# Nanobody replacements against a Streptomyces oxidoreductase

The target is a nitroreductase family deazaflavin-dependent oxidoreductase from Streptomyces.

Target sequence: MTGRGTPQGYGSRAEYNIPIINEYRANSAEKGPDERGAGLLLLTTTGARSGLPRTSPLGYSTDAGRLVVVGAKGGTPSHPDWYRNLLANPEVTVEQGSETFHARATEVTGTERNRLYAQHLGLFPDYRDYEQKTDRVFPVVVLERIDG

Starting nanobody, numbered sequentially along the chain: QVQLVESGGGSVQAGGSLRLSCAASGYTSGRYLMGWFRQAPGKEREGVAALVTSSGTTYYADSVKGRFTVSLDNAKNTVYLQMNSLKPEDTALYYCAAVRLWSGRSLTDIGKEYWGQGTQVTVSA

Predicted structure:
Amino acid sequence: MTGRGTPQGYGSRAEYNIPIINEYRANSAEKGPDERGAGLLLLTTTGARSGLPRTSPLGYSTDAGRLVVVGAKGGTPSHPDWYRNLLANPEVTVEQGSETFHARATEVTGTERNRLYAQHLGLFPDYRDYEQKTDRVFPVVVLERIDG
Amino acid sequence: QVQLVESGGGSVQAGGSLRLSCAASGYTSGRYLMGWFRQAPGKEREGVAALVTSSGTTYYADSVKGRFTVSLDNAKNTVYLQMNSLKPEDTALYYCAAVRLWSGRSLTDIGKEYWGQGTQVTVSA
């Protein structure tokens, strides 16, 4: 008889990320970007209502040294909470590979949004399927390091 | 590409047990988080239990801890949910789900969710 393997916090959509976050942090050697400049990062935002840190695993692409994330949330009708949080407080923490740093999040609009989204879609083609599930326009956010 | 087929749902009286199965096919190399979600009528879908295929690490919702057990049979590529001490509150449509955590050298599938069609569990008082 064992009590091993009982997870903390698993029981809601927001808590679904806990196992993914744990596995990301445990496997530091496998966290770098691929040869196309895409990868997985952990984004920590300040909860807009709670004021508590909220960590989300996100796929990212790169553009001119900037990290690009997209608020698709699998094509659900609502924007992801991390997007709402960074609108309220755009200073965020990023874990990328073995590195942790502070960044400023900026939503991109217009022609530049469409360009970055197209590049992101080229690396994450499932986003095309997500678009078919909703009329919501997915926000595109750039993360730029601000340490120093 | 990943296909998930659930089975084992049904009707049972409170205090009873059921075992759900989720047969997986079409997966590629890498690590997966595989597990179970449920949705009762008029409620949001919620996570129930999950397991990391490579390590065997398990995760459970607080509401099912001590009653449900998730497990993996690697030879059959099948994830099970053993549900004991069932309560009427456990009545829901249960979905098997998988999320690709790593894909070796390719990240195109990382974070993609795969879902089964669902299997009904009904627990009568």

Every structure and outcome here is a model's prediction, plausible but never measured.

## Y59W and W102F

True or false: Y59W with W102F strengthens binding? False; predicted binding gets weaker.

In the starting binder, Tyr59 of CDR2 rests on target Pro19, while Trp102 of CDR3 lies against target Glu23, Tyr24 and Asn27. The mutant cannot be placed reliably on the target. Both positions stay aromatic, so ring size or shape probably matters at one or both.

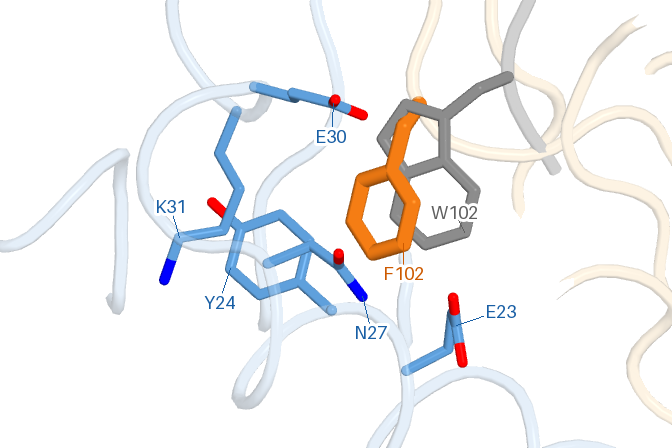
W102F near target Glu23, Tyr24 and Asn27, with the old side chain gray, the new one orange and target residues blue. Throughout, dashed lines are the polar contacts of just the one model drawn; the description keeps to bonds found in a majority of the models.

## L107G and T108P

What should we expect of L107G with T108P, relative to the running best? Binding is predicted to be comparable.

In CDR3, Leu107 meets target Asp34 and Gly39, whereas glycine only grazes Asp34 and Arg36. Next door, the loosely engaged Thr108 becomes a proline against target Pro125. The binder shifts, and its Trp102 reaches target Lys31. These gains may offset the lost leucine, but the starting design stays.

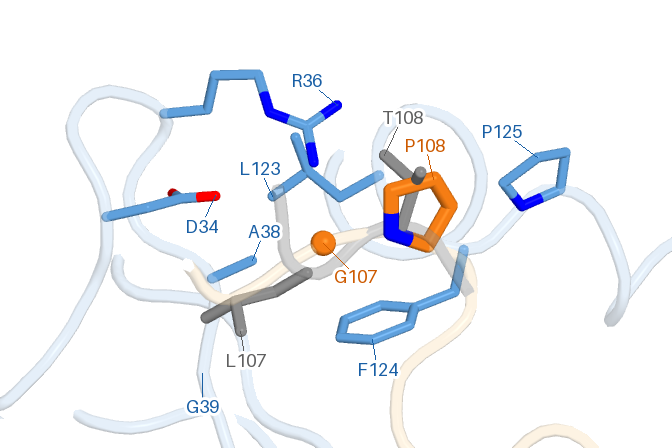
L107G and T108P near target Asp34, Arg36, Gly39 and Pro125.

## R31N and K112D

Would you say the R31N and K112D mutant binds more tightly or more loosely than the running best? More loosely, the prediction says.

Arg31 in CDR1 forms a salt bridge with target Glu23 and a hydrogen bond to target Asn27, while Lys112 in CDR3 pairs with target Asp126. The mutant has no dependable pose. Removing both positive charges and putting an acid near Asp126 plausibly hurts, though we cannot divide the blame.

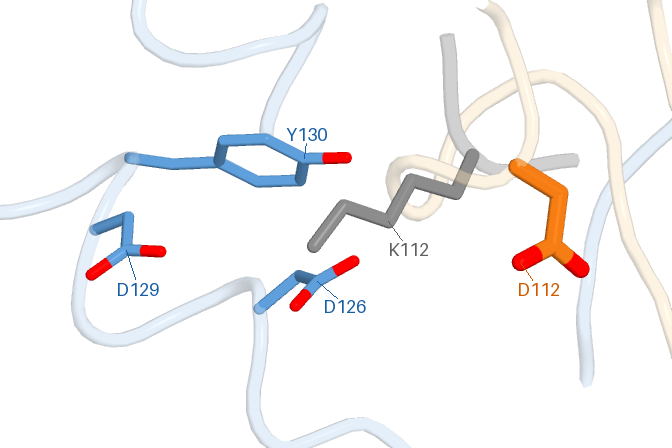
K112D near target Asp126, Asp129 and Tyr130.

## L107I and G111L

What's the verdict on L107I with G111L? Favorable: stronger predicted binding.

As the pose adjusts, CDR3 position 107 goes from touching target Asp34 and Gly39 to touching Ala38, Gly39 and Leu40. Binder Gly111 has no steady partner, but leucine there reaches target Ile20. Added hydrophobic contact is the likely benefit, although neither replacement is tested alone. Both enter the running best.

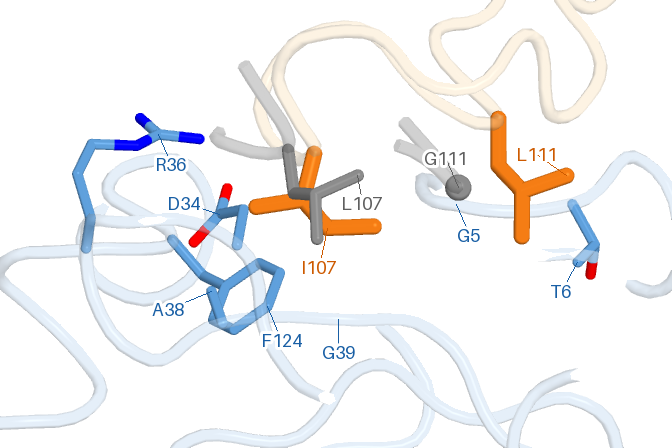
L107I and G111L, with target Asp34, Ala38, Gly39 and Phe124.

## R31Q and V52I

What does R31Q with V52I do to binding? Nothing notable; predicted binding holds steady.

Binder Arg31 gives up its salt bridge to target Glu23 and hydrogen bond to Asn27, and glutamine merely brushes both. In CDR2, Val52 leans on target Glu23, while isoleucine, in a shifted pose, skims it and Pro19. That salt bridge therefore seems dispensable here. Neither replacement is kept.

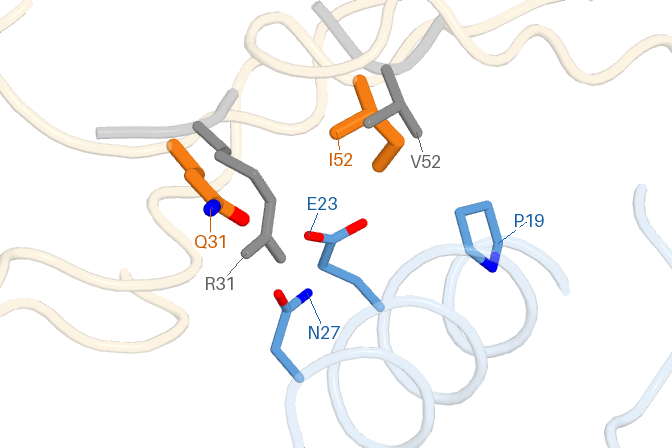
R31Q and V52I near target Pro19, Glu23 and Asn27.

## S55T

True or false: S55T strengthens binding? False; modelled binding is essentially unchanged.

Ser55 in CDR2 only just reaches target Glu23, and after a shift in pose threonine has no lasting contact. An extra methyl group at this margin apparently offers little, so serine stays.

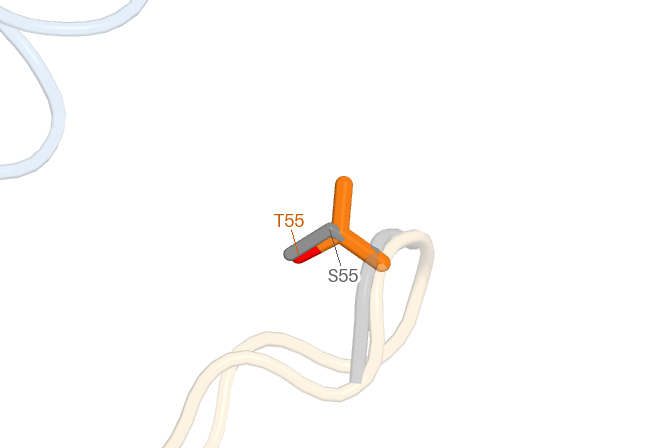
S55T, with the old binder laid onto the new pose and no target residue close enough to draw.

## V52Y and V99H

How should V52Y with V99H compare with the running best? Binding is predicted to be severely impaired.

Binder Val52 sits against target Glu23, while Val99 in CDR3 has no steady contact at this stage. No trustworthy pose emerges for the mutant. Two small side chains become rings, so crowding against the target helix is a reasonable guess, with either one possibly responsible.

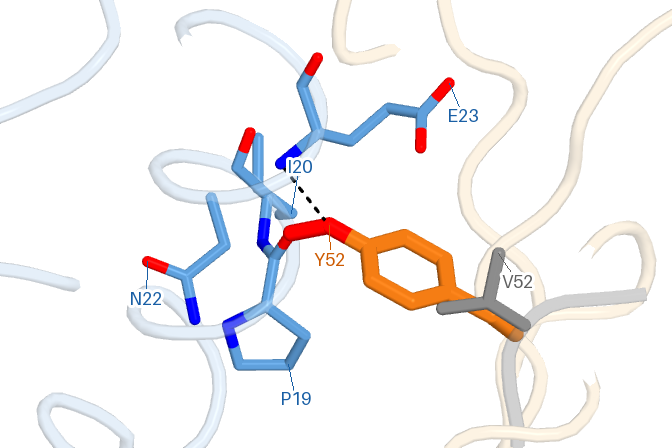
V52Y near target Pro19, Ile20, Asn22 and Glu23.

## L33M

Could you tell me whether the L33M mutant binds more tightly or more loosely? Neither; it is expected to bind about as well.

Leu33 in CDR1 touches target Pro19. Methionine keeps that contact and adds target Tyr16 as the binder shifts. Another flexible hydrophobic side chain seems acceptable, but the extra contact brings no clear gain, and leucine remains.

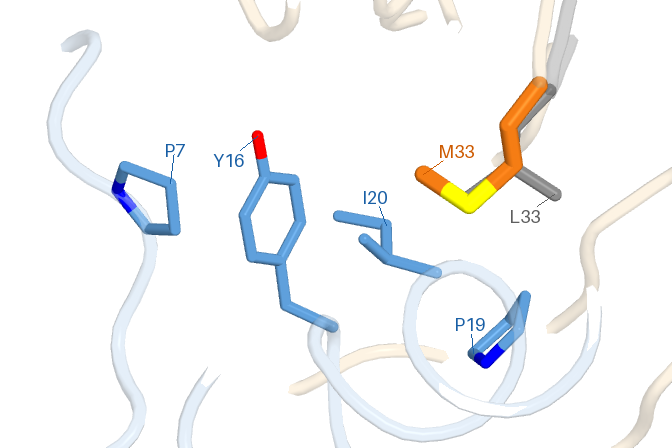
L33M near target Tyr16, Pro19 and Ile20.

## S106T

What's the verdict on S106T? Indifferent: no real change in predicted binding.

Ser106 in CDR3 grazes target Arg36, and threonine finds no steady partner. The pose moves, costing binder Tyr59 a hydrogen bond to target Asn22, which suggests that this bond is not decisive. The replacement is left behind.

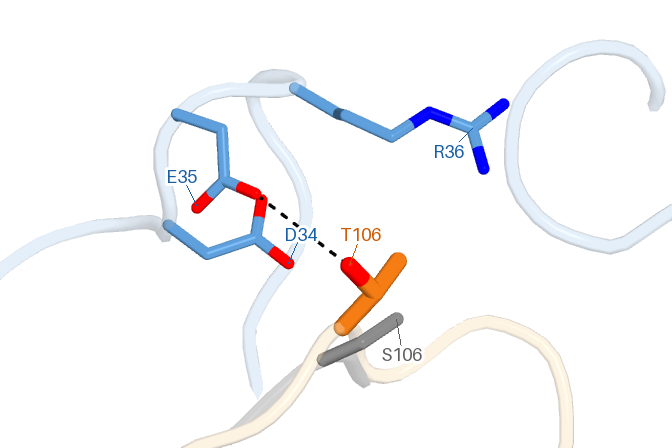
S106T near target Asp34, Glu35 and Arg36.

## L33N

What does L33N do to binding? It weakens it, in the model.

Binder Leu33 covers target Pro19, whereas the asparagine mutant settles into no reliable pose. Recall that methionine is tolerated here. Asparagine is close to leucine in size but polar, and a proline ring offers its amide no hydrogen bond, so the position probably needs hydrophobic character.

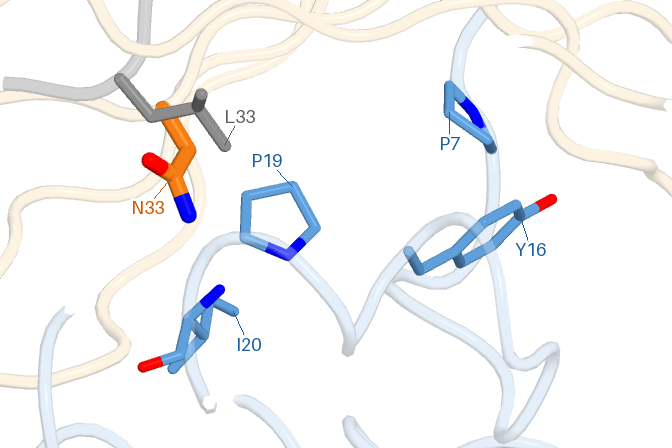
L33N near target Tyr16, Pro19 and Ile20.

## S55F

True or false: S55F strengthens binding? False; computed binding gets weaker.

Binder Ser55 brushes target Glu23, and phenylalanine makes only glancing contact with Glu23 and Asn27. These contacts do not explain the loss. Perhaps a large nonpolar ring suits this polar edge less well than serine or threonine does.

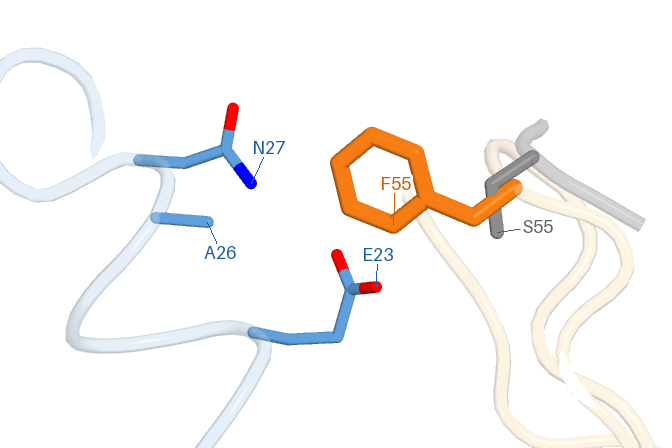
S55F near target Glu23, Ala26 and Asn27.

## I110A

What should we expect of I110A, relative to the running best? Binding is predicted to improve greatly.

Ile110 in CDR3 hardly reaches target Leu40, yet the smaller alanine nestles against it. The binder repositions, bringing its Leu33 and Trp102 onto target Ile20. Isoleucine's bulk may have been holding the surfaces apart. The gain comes even though binder Asp109 now approaches the like-charged target Asp126. Ala110 joins Ile107 and Leu111 in the running best.

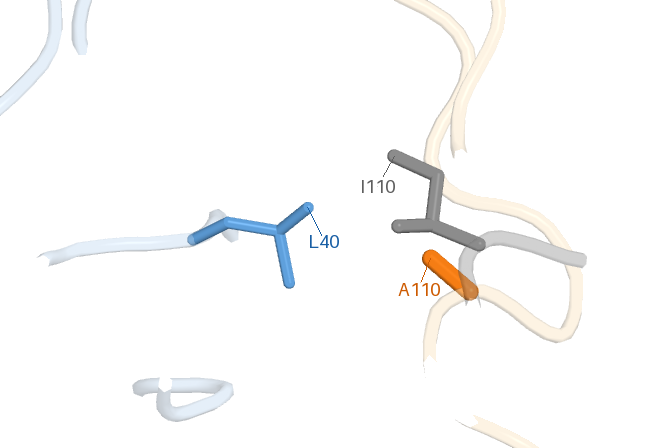
I110A beside target Leu40.

## V99G

Would you say the V99G mutant binds more tightly or more loosely than this running best? Far more loosely, by prediction.

Binder Val99 now rests against target Ile20, and with glycine no convincing pose is found. Removing the side chain probably leaves a hydrophobic gap, and may also loosen the base of CDR3.

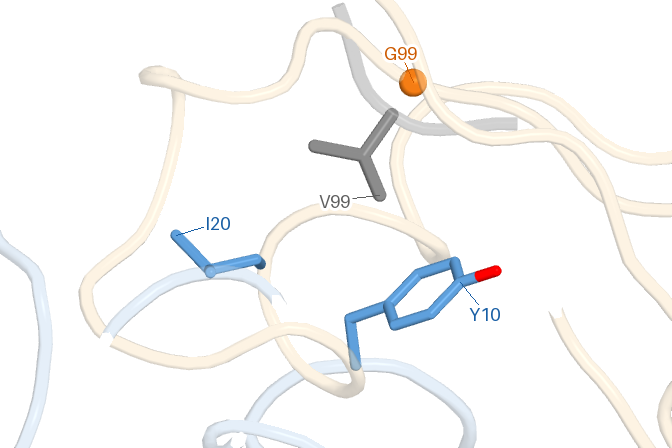
V99G laid onto the earlier design's pose, near target Tyr10 and Ile20.

## V99G and I107G

What's the verdict on V99G together with I107G? Strongly unfavorable: much weaker predicted binding.

Besides Val99, the binder loses the Ile107 side chain that meets target Ala38, Gly39, Leu40 and Phe124, and its placement is again uncertain. Since V99G alone does great damage, we learn little about I107G itself.

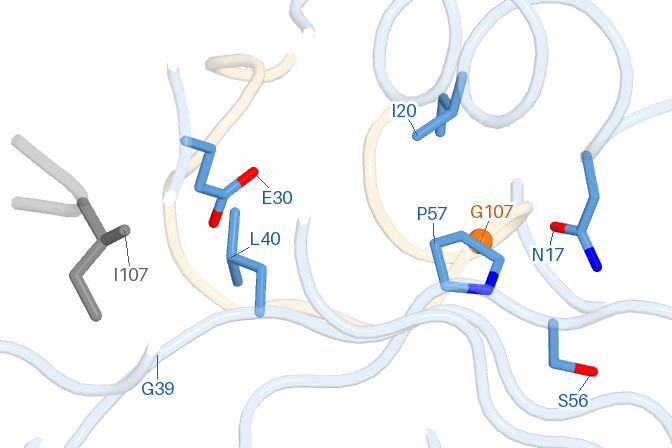
I107G laid onto the earlier design's pose, with target Ile20, Gly39 and Leu40.

## Y59L and A110Y

What does Y59L with A110Y do to binding? It weakens predicted binding sharply.

Leucine at binder position 59 still touches target Pro19 but lacks tyrosine's hydrogen bond to Asn22. Tyrosine at 110 still touches target Leu40. The pose shifts, however: binder Trp102 leaves target Ile20 and Glu23, binder Leu101 takes them up, and binder Ile107 loses Leu40. Renewed bulk at 110 would fit the lesson of I110A, but Y59L may contribute too.

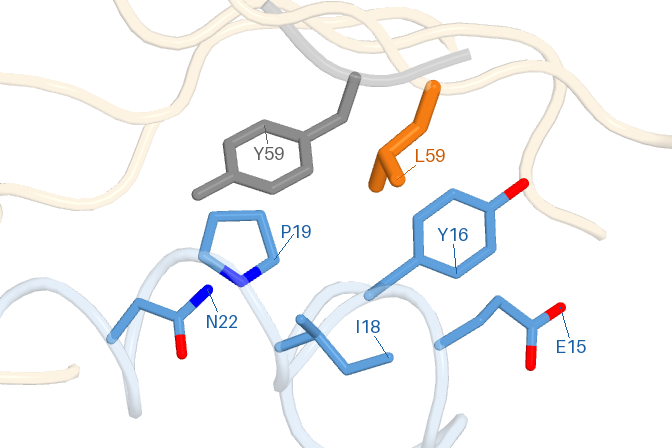
Y59L near target Ile18, Pro19 and Asn22.

## G104E and L111I

True or false: G104E with L111I strengthens binding? False; predicted binding gets much weaker.

Gly104 in CDR3 grazes target Glu30, while glutamate holds no steady contact. Binder Leu111 spans target Leu40, Pro57 and Leu58; isoleucine meets Ile20 and Leu40 instead. In the altered pose, binder Leu33 and Trp102 lose target Ile20 and binder Ile107 loses target Ala38, despite new contacts elsewhere. Charge repulsion, lost glycine flexibility or isoleucine's different branching could each be at work.

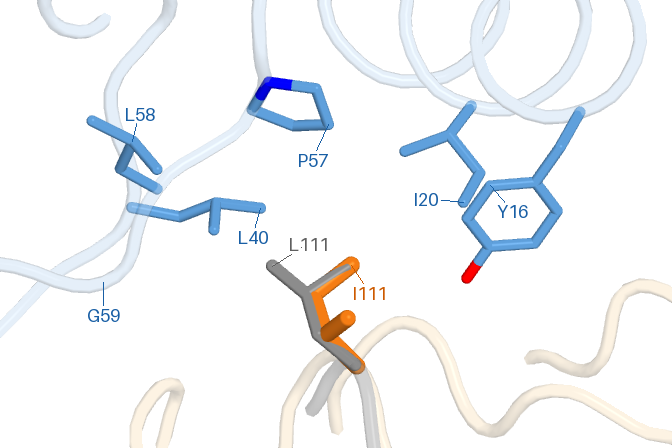
L111I near target Ile20, Leu40, Pro57 and Leu58.

## R105E

How should R105E compare with the running best? Binding is expected to be impaired.

Arg105 in CDR3 lightly touches target Lys31 and Pro33, and glutamate keeps neither. As the binder moves, its Thr108 gains target Leu123 and its Ile107 loses target Phe124. An acid may be unwelcome beside a target loop carrying Glu30 and Asp34, though the contacts do not establish that.

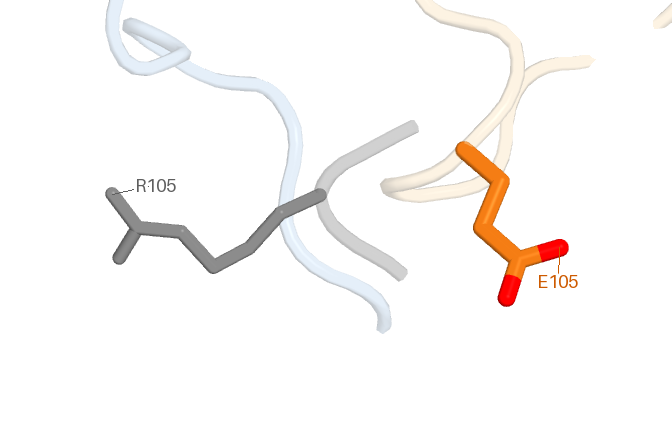
R105E, with the old binder laid onto the new pose and no target residue close enough to draw.

## What does this target want?

The overall best design carries L107I, I110A and G111L. It is predicted to bind far better than the start, with a confidently modelled interface.

Final sequence: QVQLVESGGGSVQAGGSLRLSCAASGYTSGRYLMGWFRQAPGKEREGVAALVTSSGTTYYADSVKGRFTVSLDNAKNTVYLQMNSLKPEDTALYYCAAVRLWSGRSITDALKEYWGQGTQVTVSA

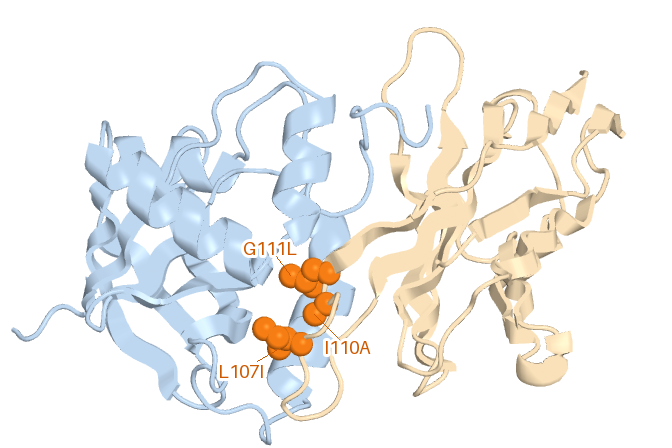
The final complex, target pale blue and binder pale orange, with the side chains of L107I, I110A and G111L as orange spheres.

The predictions favor a closely fitted hydrophobic CDR3 over target Ile20 and Leu40. In the binder, that means Val99 against Ile20, the broad ring of Trp102 across both, and Ile107, a small Ala110 and Leu111 around Leu40. Target Pro19 is well served by leucine or methionine at binder position 33, alongside Tyr59. Binder Arg31 and Lys112 complement target Glu23 and Asp126, although the arginine appears replaceable.

They disfavor glycine at binder position 99, polar asparagine at 33, bulk at 55 or 110, and an acid at 105. Paired replacements warn, less specifically, against rings at 52 and 99, swapping the aromatics at 59 and 102, removing both salt bridges, and combining Glu104 with Ile111. Above all, they favor fit over size: a smaller side chain can let its neighbors reach the target.